# Shaping a nanobody interface against AclJ

The nanobody covered a surface of AclJ, a protein from Actinomycetes, where helices rich in alanine and aromatic residues met neighbouring strands and loops. Much of this surface was nonpolar, with charged and polar side chains interspersed.

Target sequence: MLLLEHAGRRTGRVRRAVLEVTDRPGPGRYVVVSGFGDRAQWFRNVTAEPRVRISVGTRRSAPATAHRVPRDRAAALFADYPRRHPRAWARLEPAVRAACGLGPGEPLAPHVPVVELVLDPR

Starting nanobody (VHH): QVQLQESGGGSVQAGGSLTLSCAASGYTDDIYLMGWFRQAPGKENEGVAAIFVDGGDTTYADSVKGRFTISRDNAKDTVYLRMNSLKPEDTAIYYCASFPDGFFGDGGEGYWGQGTQVTVSS

Modelled complex:
């Protein structure tokens, strides 16, 4: 679990989202998924202002930068998730499709953003 | 934890109308998406309609567009599904579900109601 602190660009207020870490590609790098598509407020806020703060592991409110994960890597992550969590995916897939307005068989990766949160250097 | 309480199911003739409601209770501060899902006998669970708590954006399955309307009471964590022009194909168990933002990683399933039967006779 990762706590994201991000700026509400309309209000200027700090907002918080609790995100599950889907992948850890290396030290200080955390991959999170906007599973309900590009309408998620945390995703829109980090797209507008990628400099954020994260709390994860022993790190508390540490500065980090958000990067959009390229489409090919996002697709690979989606291919792996149903295998790792088949019971959860049976419940999540219809919800993801409903939130994104997708029919059966439509590819998810183009419509479900994936973001890498990278701790800033000390 | 979130508890969901569905109501409004029942039997109706084709062409008729029903309104389902779903009240969320317990710790509801992190609900981001609420939706209606249905499962007909021998079929997979499908998303019917969803509403984003922030902003109120809605989505619909193609099979129900123009006939069903999802709405949310802004003062309460309650969503409604108004179903008009009902068809026998709409016969199913209808489930309400709620999901926190960014919960895609450790096999979280969201919160699901017990379901309410909708039966549409020809």

All structures and binding outcomes here were predictions, with no affinity measurements behind them. Residues were numbered sequentially along each chain, not by an antibody scheme.

Initially, the binder's CDR1 and CDR2 lay around target Phe36, Arg39 and Gln41, its framework met the helix bearing Arg91 and Ala95, and CDR3 placed phenylalanines against target Leu92. In each round, a script made one or more swaps in the best design so far, called the reference.

## Round 1: F52Y, F99Y, G108N

Together, F52Y, F99Y and G108N were predicted to diminish binding. Binder Phe52 had rested against target Phe36, Arg39 and Ala99, and Phe99 against target Phe36, Leu92 and Ala95, while Gly108 grazed Leu92. Added polar groups may have suited these largely nonpolar surroundings poorly, but the variant could not be placed reliably. The starting design remained the reference.

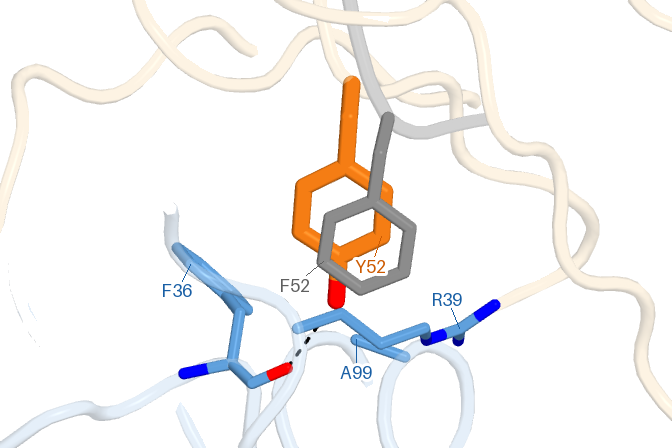
F52Y beside target Phe36, Arg39 and Ala99, with the old side chain gray, the new one orange and target residues blue. Only one of the repeated predictions is pictured each time, with dashes for its possible hydrogen bonds; a bond that most other predictions lack is treated as absent in the text.

## Round 2: Y32E, F99S, F104T

The predicted effect of Y32E, F99S and F104T was negative, and they were dropped. Binder Tyr32 had hydrogen-bonded to the backbone of target Ala40 and Gln41, while Phe104 nestled among target Val33, Phe78, Tyr81, Trp89 and Leu92. Removing these rings and that of Phe99 plausibly cost hydrophobic burial, although no dependable pose showed this.

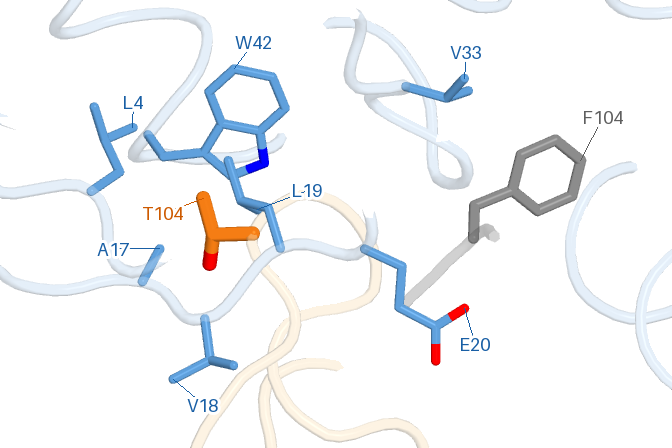
F104T, overlaid on the earlier pose, near target Val18, Glu20 and Val33.

## Round 3: G107V

G107V alone was predicted to be deleterious, leaving the reference unchanged. This CDR3 glycine had only brushed target Glu20, and the valine's placement was uncertain, so contacts did not explain the result. The loop may have needed glycine's small size or backbone freedom.

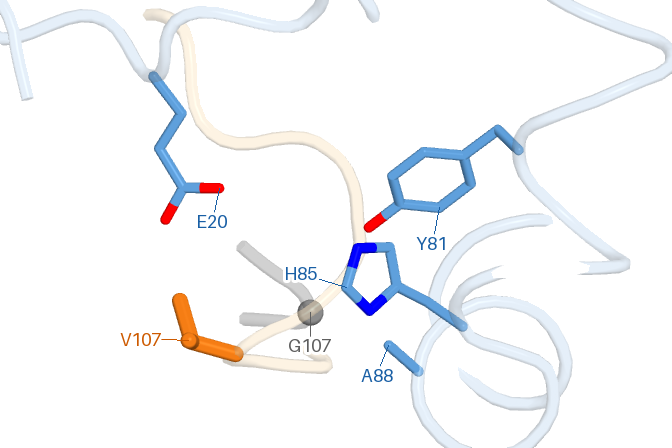
G107V, overlaid on the earlier pose, near target Glu20, Tyr81, His85 and Ala88.

## Round 4: F103T

With F103T, the modelled interface deteriorated, and the swap was discarded. Phe103 in CDR3 had lain against target Phe36 and Leu92. No trustworthy pose emerged, but a short, polar threonine probably could not replace the ring's broad hydrophobic face.

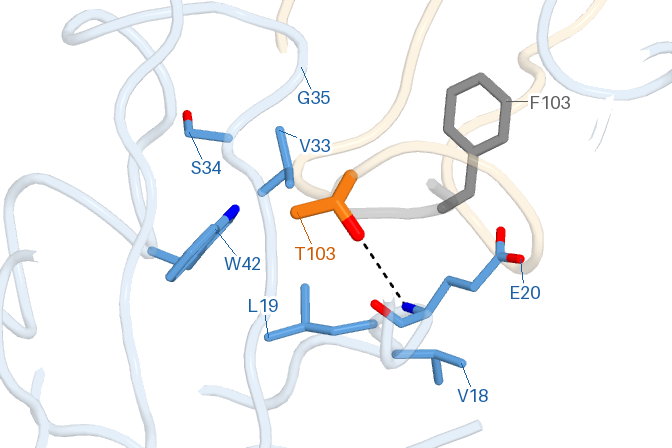
F103T with target Val18, Glu20, Val33 and Trp42.

## Round 5: Y32M, D101N, F104L

Y32M, D101N and F104L were predicted to boost binding and formed the new reference. In CDR1, Met32 traded tyrosine's hydrogen bonding for packing against target Phe36 and Ala40, a natural setting for a flexible, nonpolar side chain. In CDR3, Asn101 lost aspartate's hydrogen bond to target Trp42. Binder Leu104 left the aromatic pocket to lie against target Glu20, bonding to it through its own backbone. No single swap could be credited.

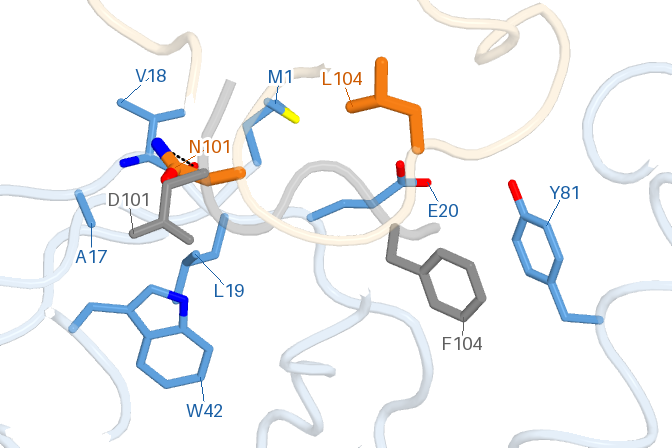
F104L and D101N with target Val18, Leu19, Glu20 and Trp42.

## Round 6: L104F

The reversion L104F had a positive predicted effect and was carried forward. Binder residue 104 moved from target Glu20 back among Val33, Gly35, Phe78, Tyr81 and Trp89, where a ring presumably fitted better. The previous gain therefore probably came from Y32M, D101N or both.

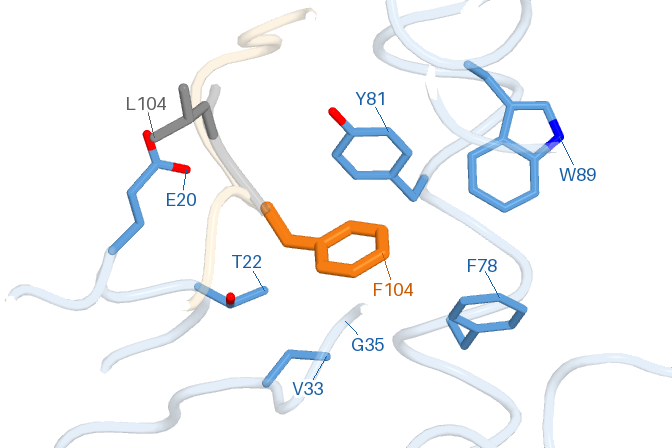
L104F with target Val33, Phe78, Tyr81 and Trp89.

## Round 7: T59S, F99L, F104H

The modelled interface deteriorated sharply under T59S, F99L and F104H, so none was kept. Thr59 in CDR2 had hydrogen-bonded to the backbone of target Ala98, a role serine could in principle retain. Shrinking binder Phe99 and offering a polar histidine to the hydrophobic pocket seemed likelier causes, though the variant's pose was unresolved.

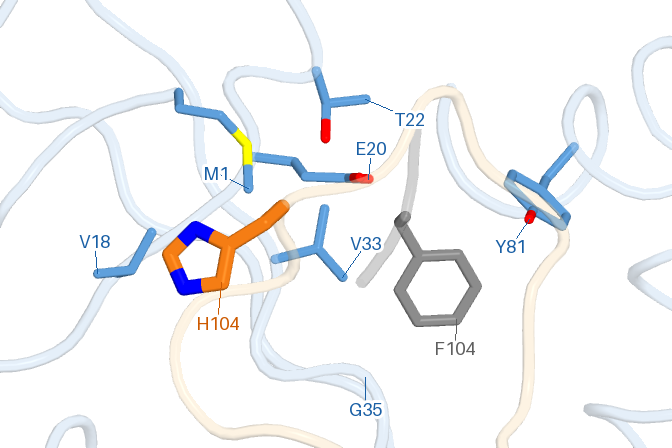
F104H, overlaid on the earlier pose, near target Glu20, Val33 and Tyr81.

## Round 8: F99Y, N101S, G107Q

F99Y, N101S and G107Q were predicted to be strongly deleterious, and the reference stood. Binder Tyr99 kept phenylalanine's packing and hydrogen-bonded to the backbone of target Arg91. Ser101 bonded to the backbone of target Val18, which asparagine had only skimmed. These gains did not explain the outcome. Binder Gln107 found no lasting partner, and losing glycine may again have disturbed the loop.

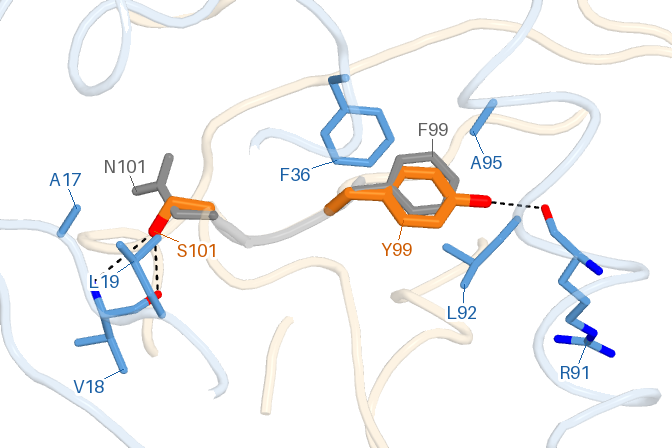
F99Y and N101S with target Val18, Phe36, Arg91 and Leu92.

## Round 9: N101D, F104I, G105T, E109F

Under N101D, F104I, G105T and E109F, the modelled interface improved, giving a new reference with a shifted pose. Binder Asp101 replaced asparagine's faint contacts with hydrogen bonds to target His6 and the Trp42 backbone. Ile104 lay outside the aromatic pocket, along target Met1, Val18, Leu19 and Glu20.

Binder Thr105 kept glycine's backbone bond to target Glu20, adding a side-chain bond to it and packing against Tyr81. At binder position 109, a salt bridge to target Arg87 gave way to aromatic contact with Phe36. The benefit could be assigned only to the whole rearrangement.

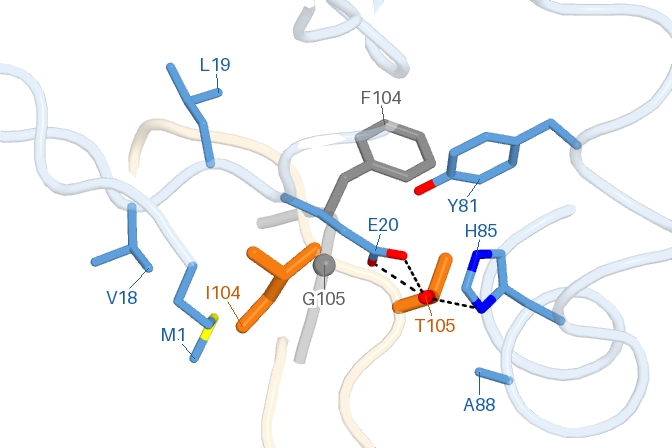
F104I and G105T, with the old binder overlaid on the new pose, near target Val18, Glu20 and Tyr81.

## Round 10: P100F, I104L, F109L

P100F, I104L and F109L were predicted to be beneficial, and all entered the reference. Binder residue 100 made no persistent contact before or after. Leu104 stayed along target Val18 to Glu20, while residue 109 moved from target Phe36 to Val18. Elsewhere, binder Asp101 paired backbone to backbone with target Val18, Asp106 reached target His85, and framework Trp112 regained target Arg91. CDR3 may thus have settled more snugly as a whole.

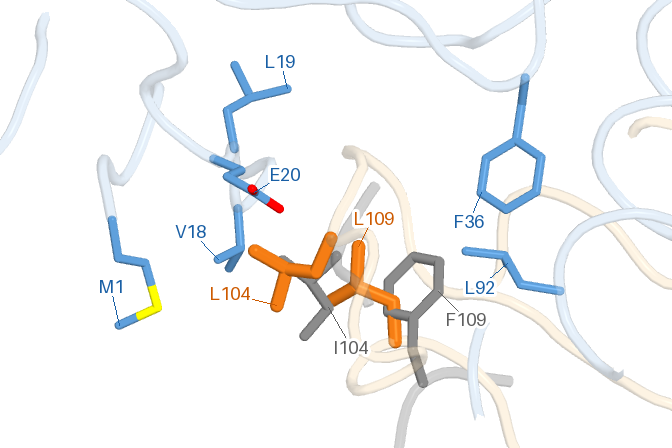
I104L and F109L with target Val18, Leu19, Glu20 and Phe36.

## Round 11: T105G

T105G was predicted to diminish binding greatly, so threonine stayed. Glycine preserved the backbone bond to target Glu20 but lost the side-chain bond and the packing against Glu20 and Tyr81. The contacts just gained by binder Asp101, Asp106 and Trp112 also vanished, suggesting that a side chain here braced the loop.

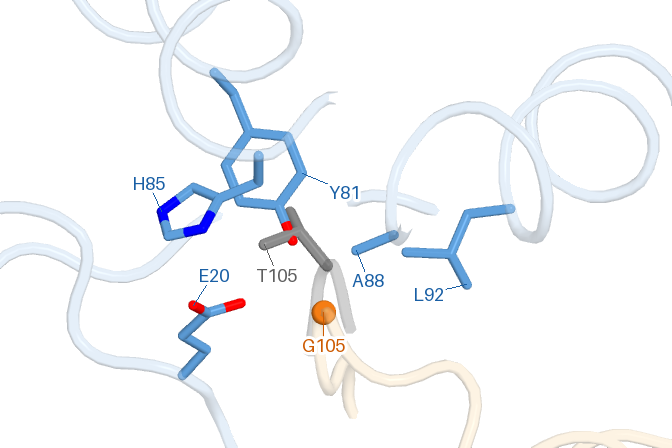
T105G with target Glu20, Tyr81 and His85.

## Round 12: G107T

For G107T, the predicted effect was strongly negative, and the reference held. Glycine had lightly touched target Ala88 and Leu92, whereas threonine engaged nothing consistently. The same contacts of binder Asp101, Asp106 and Trp112 disappeared. As with valine and glutamine, a side chain here probably distorted CDR3.

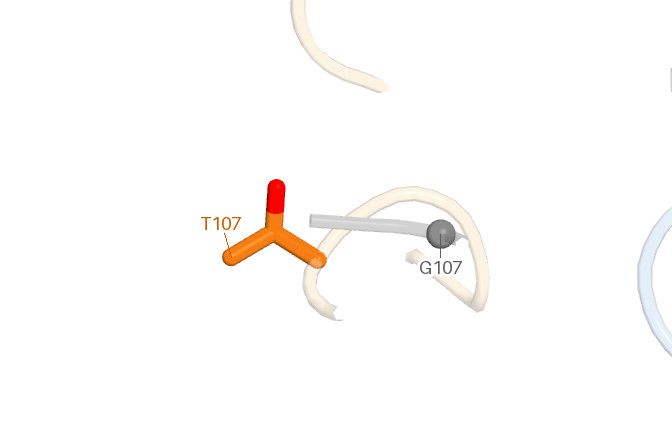
G107T, with no target residue near enough to be drawn.

## Round 13: T105L

T105L was predicted to be roughly neutral and was not adopted. Leucine lost threonine's hydrogen bonding to target Glu20 but still leaned on Glu20 and Tyr81. Set beside the glycine result, this suggested that filling the space mattered more than the hydroxyl. Binder Asp106 and Trp112 lost their packing without evident net cost, while Asp101 kept its backbone pairing.

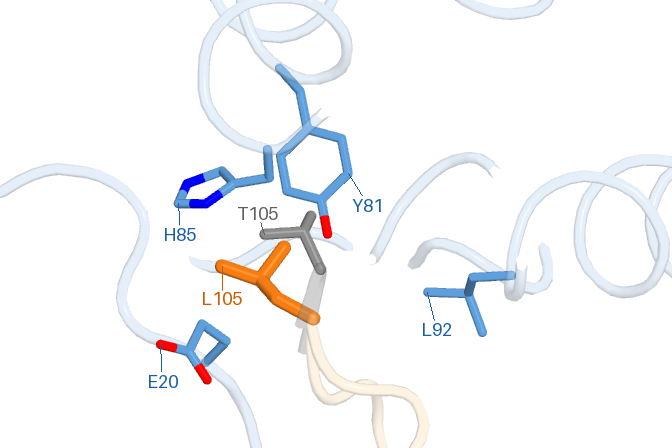
T105L with target Glu20, Tyr81, His85 and Leu92.

## Round 14: D30Y, F52L, L109G

After D30Y, F52L and L109G, the modelled interface deteriorated markedly, and the set was rejected. Tyr30 in CDR1 reached target Arg16, Ala17 and Val18, where aspartate had made no stable contact. However, binder Leu52 lost target Ala99, and Gly109 lost target Val18. The pose shifted, and binder Asp101 paired with target Glu20 instead of Val18. This altered alignment may have contributed, but no swap was isolated.

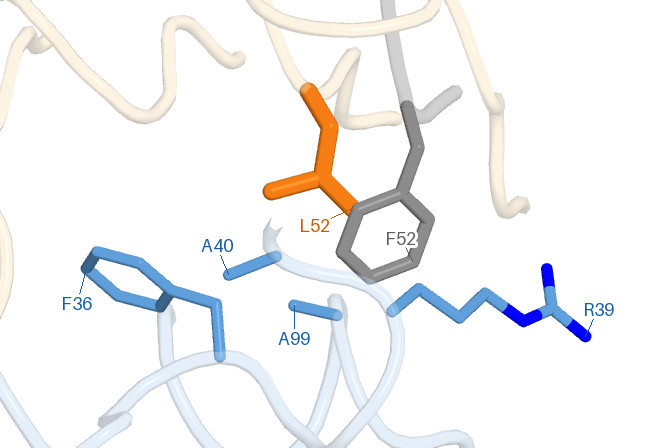
F52L with target Phe36, Arg39, Ala40 and Ala99.

## Round 15: M32F, F52Y, D54E

M32F, F52Y and D54E were predicted to diminish binding and were not retained. Binder Phe32 lacked methionine's contact with target Gln41, and Glu54 kept aspartate's hydrogen bond to Gln41 but not its packing. Binder Tyr52 exchanged packing against target Ala99 for a bond to its backbone, while Asp57 lost target Arg39. Looser packing may have outweighed the added bond.

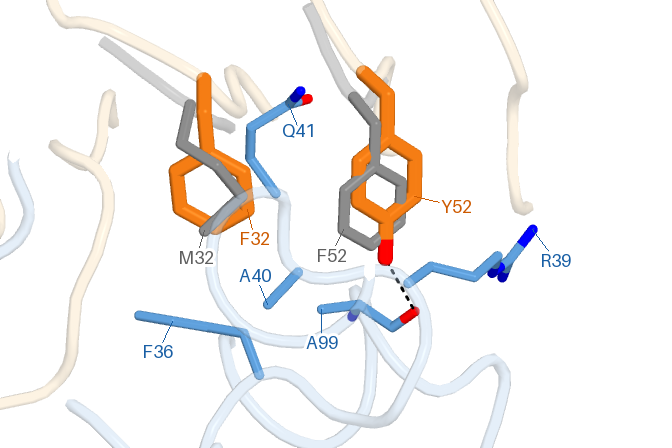
F52Y and M32F with target Phe36, Arg39, Gln41 and Ala99.

## The resulting design and what the predictions favored

The best design came from round 10. It carried Y32M, P100F, F104L, G105T and E109L, and its confidently modelled interface was greatly improved over the start.

Final nanobody: QVQLQESGGGSVQAGGSLTLSCAASGYTDDIMLMGWFRQAPGKENEGVAAIFVDGGDTTYADSVKGRFTISRDNAKDTVYLRMNSLKPEDTAIYYCASFFDGFLTDGGLGYWGQGTQVTVSS

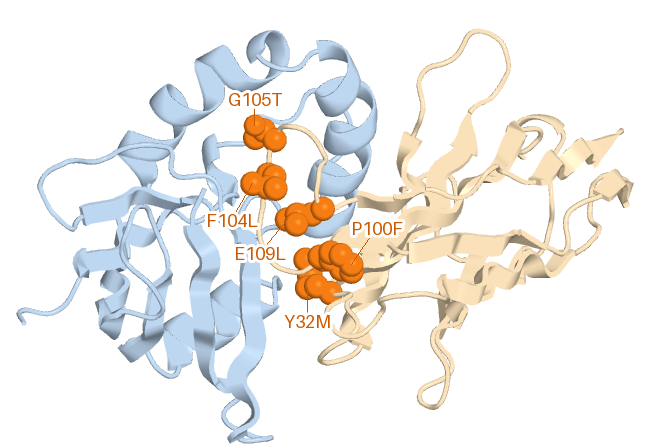
The whole final complex, with the target pale blue, the binder pale orange and side chains that differ from the start as orange spheres.

The predictions favored a CDR3 that combined hydrophobic packing with backbone pairing to target Val18 and Glu20. Binder Phe99 and Phe103 set aromatic rings against target Phe36 and Leu92, while Asp101 and Phe103 supplied the pairing. Binder position 105 needed a side chain against target Glu20 and Tyr81, with threonine or leucine serving. Position 104 depended on context: phenylalanine outperformed leucine in the earlier pose, whereas the final pose placed leucines at 104 and 109 against target Val18. Outside CDR3, binder Met32, Phe52 and Asp54 covered target Phe36, Arg39 and Gln41 with nonpolar packing and hydrogen bonding.

The clearest things to avoid were replacing binder Gly107, putting threonine at 103 and leaving glycine at 105. Every variant that altered binder Phe52 or Phe99 also fared worse, though always alongside other swaps, and new hydrogen bonds did not reliably improve predicted binding.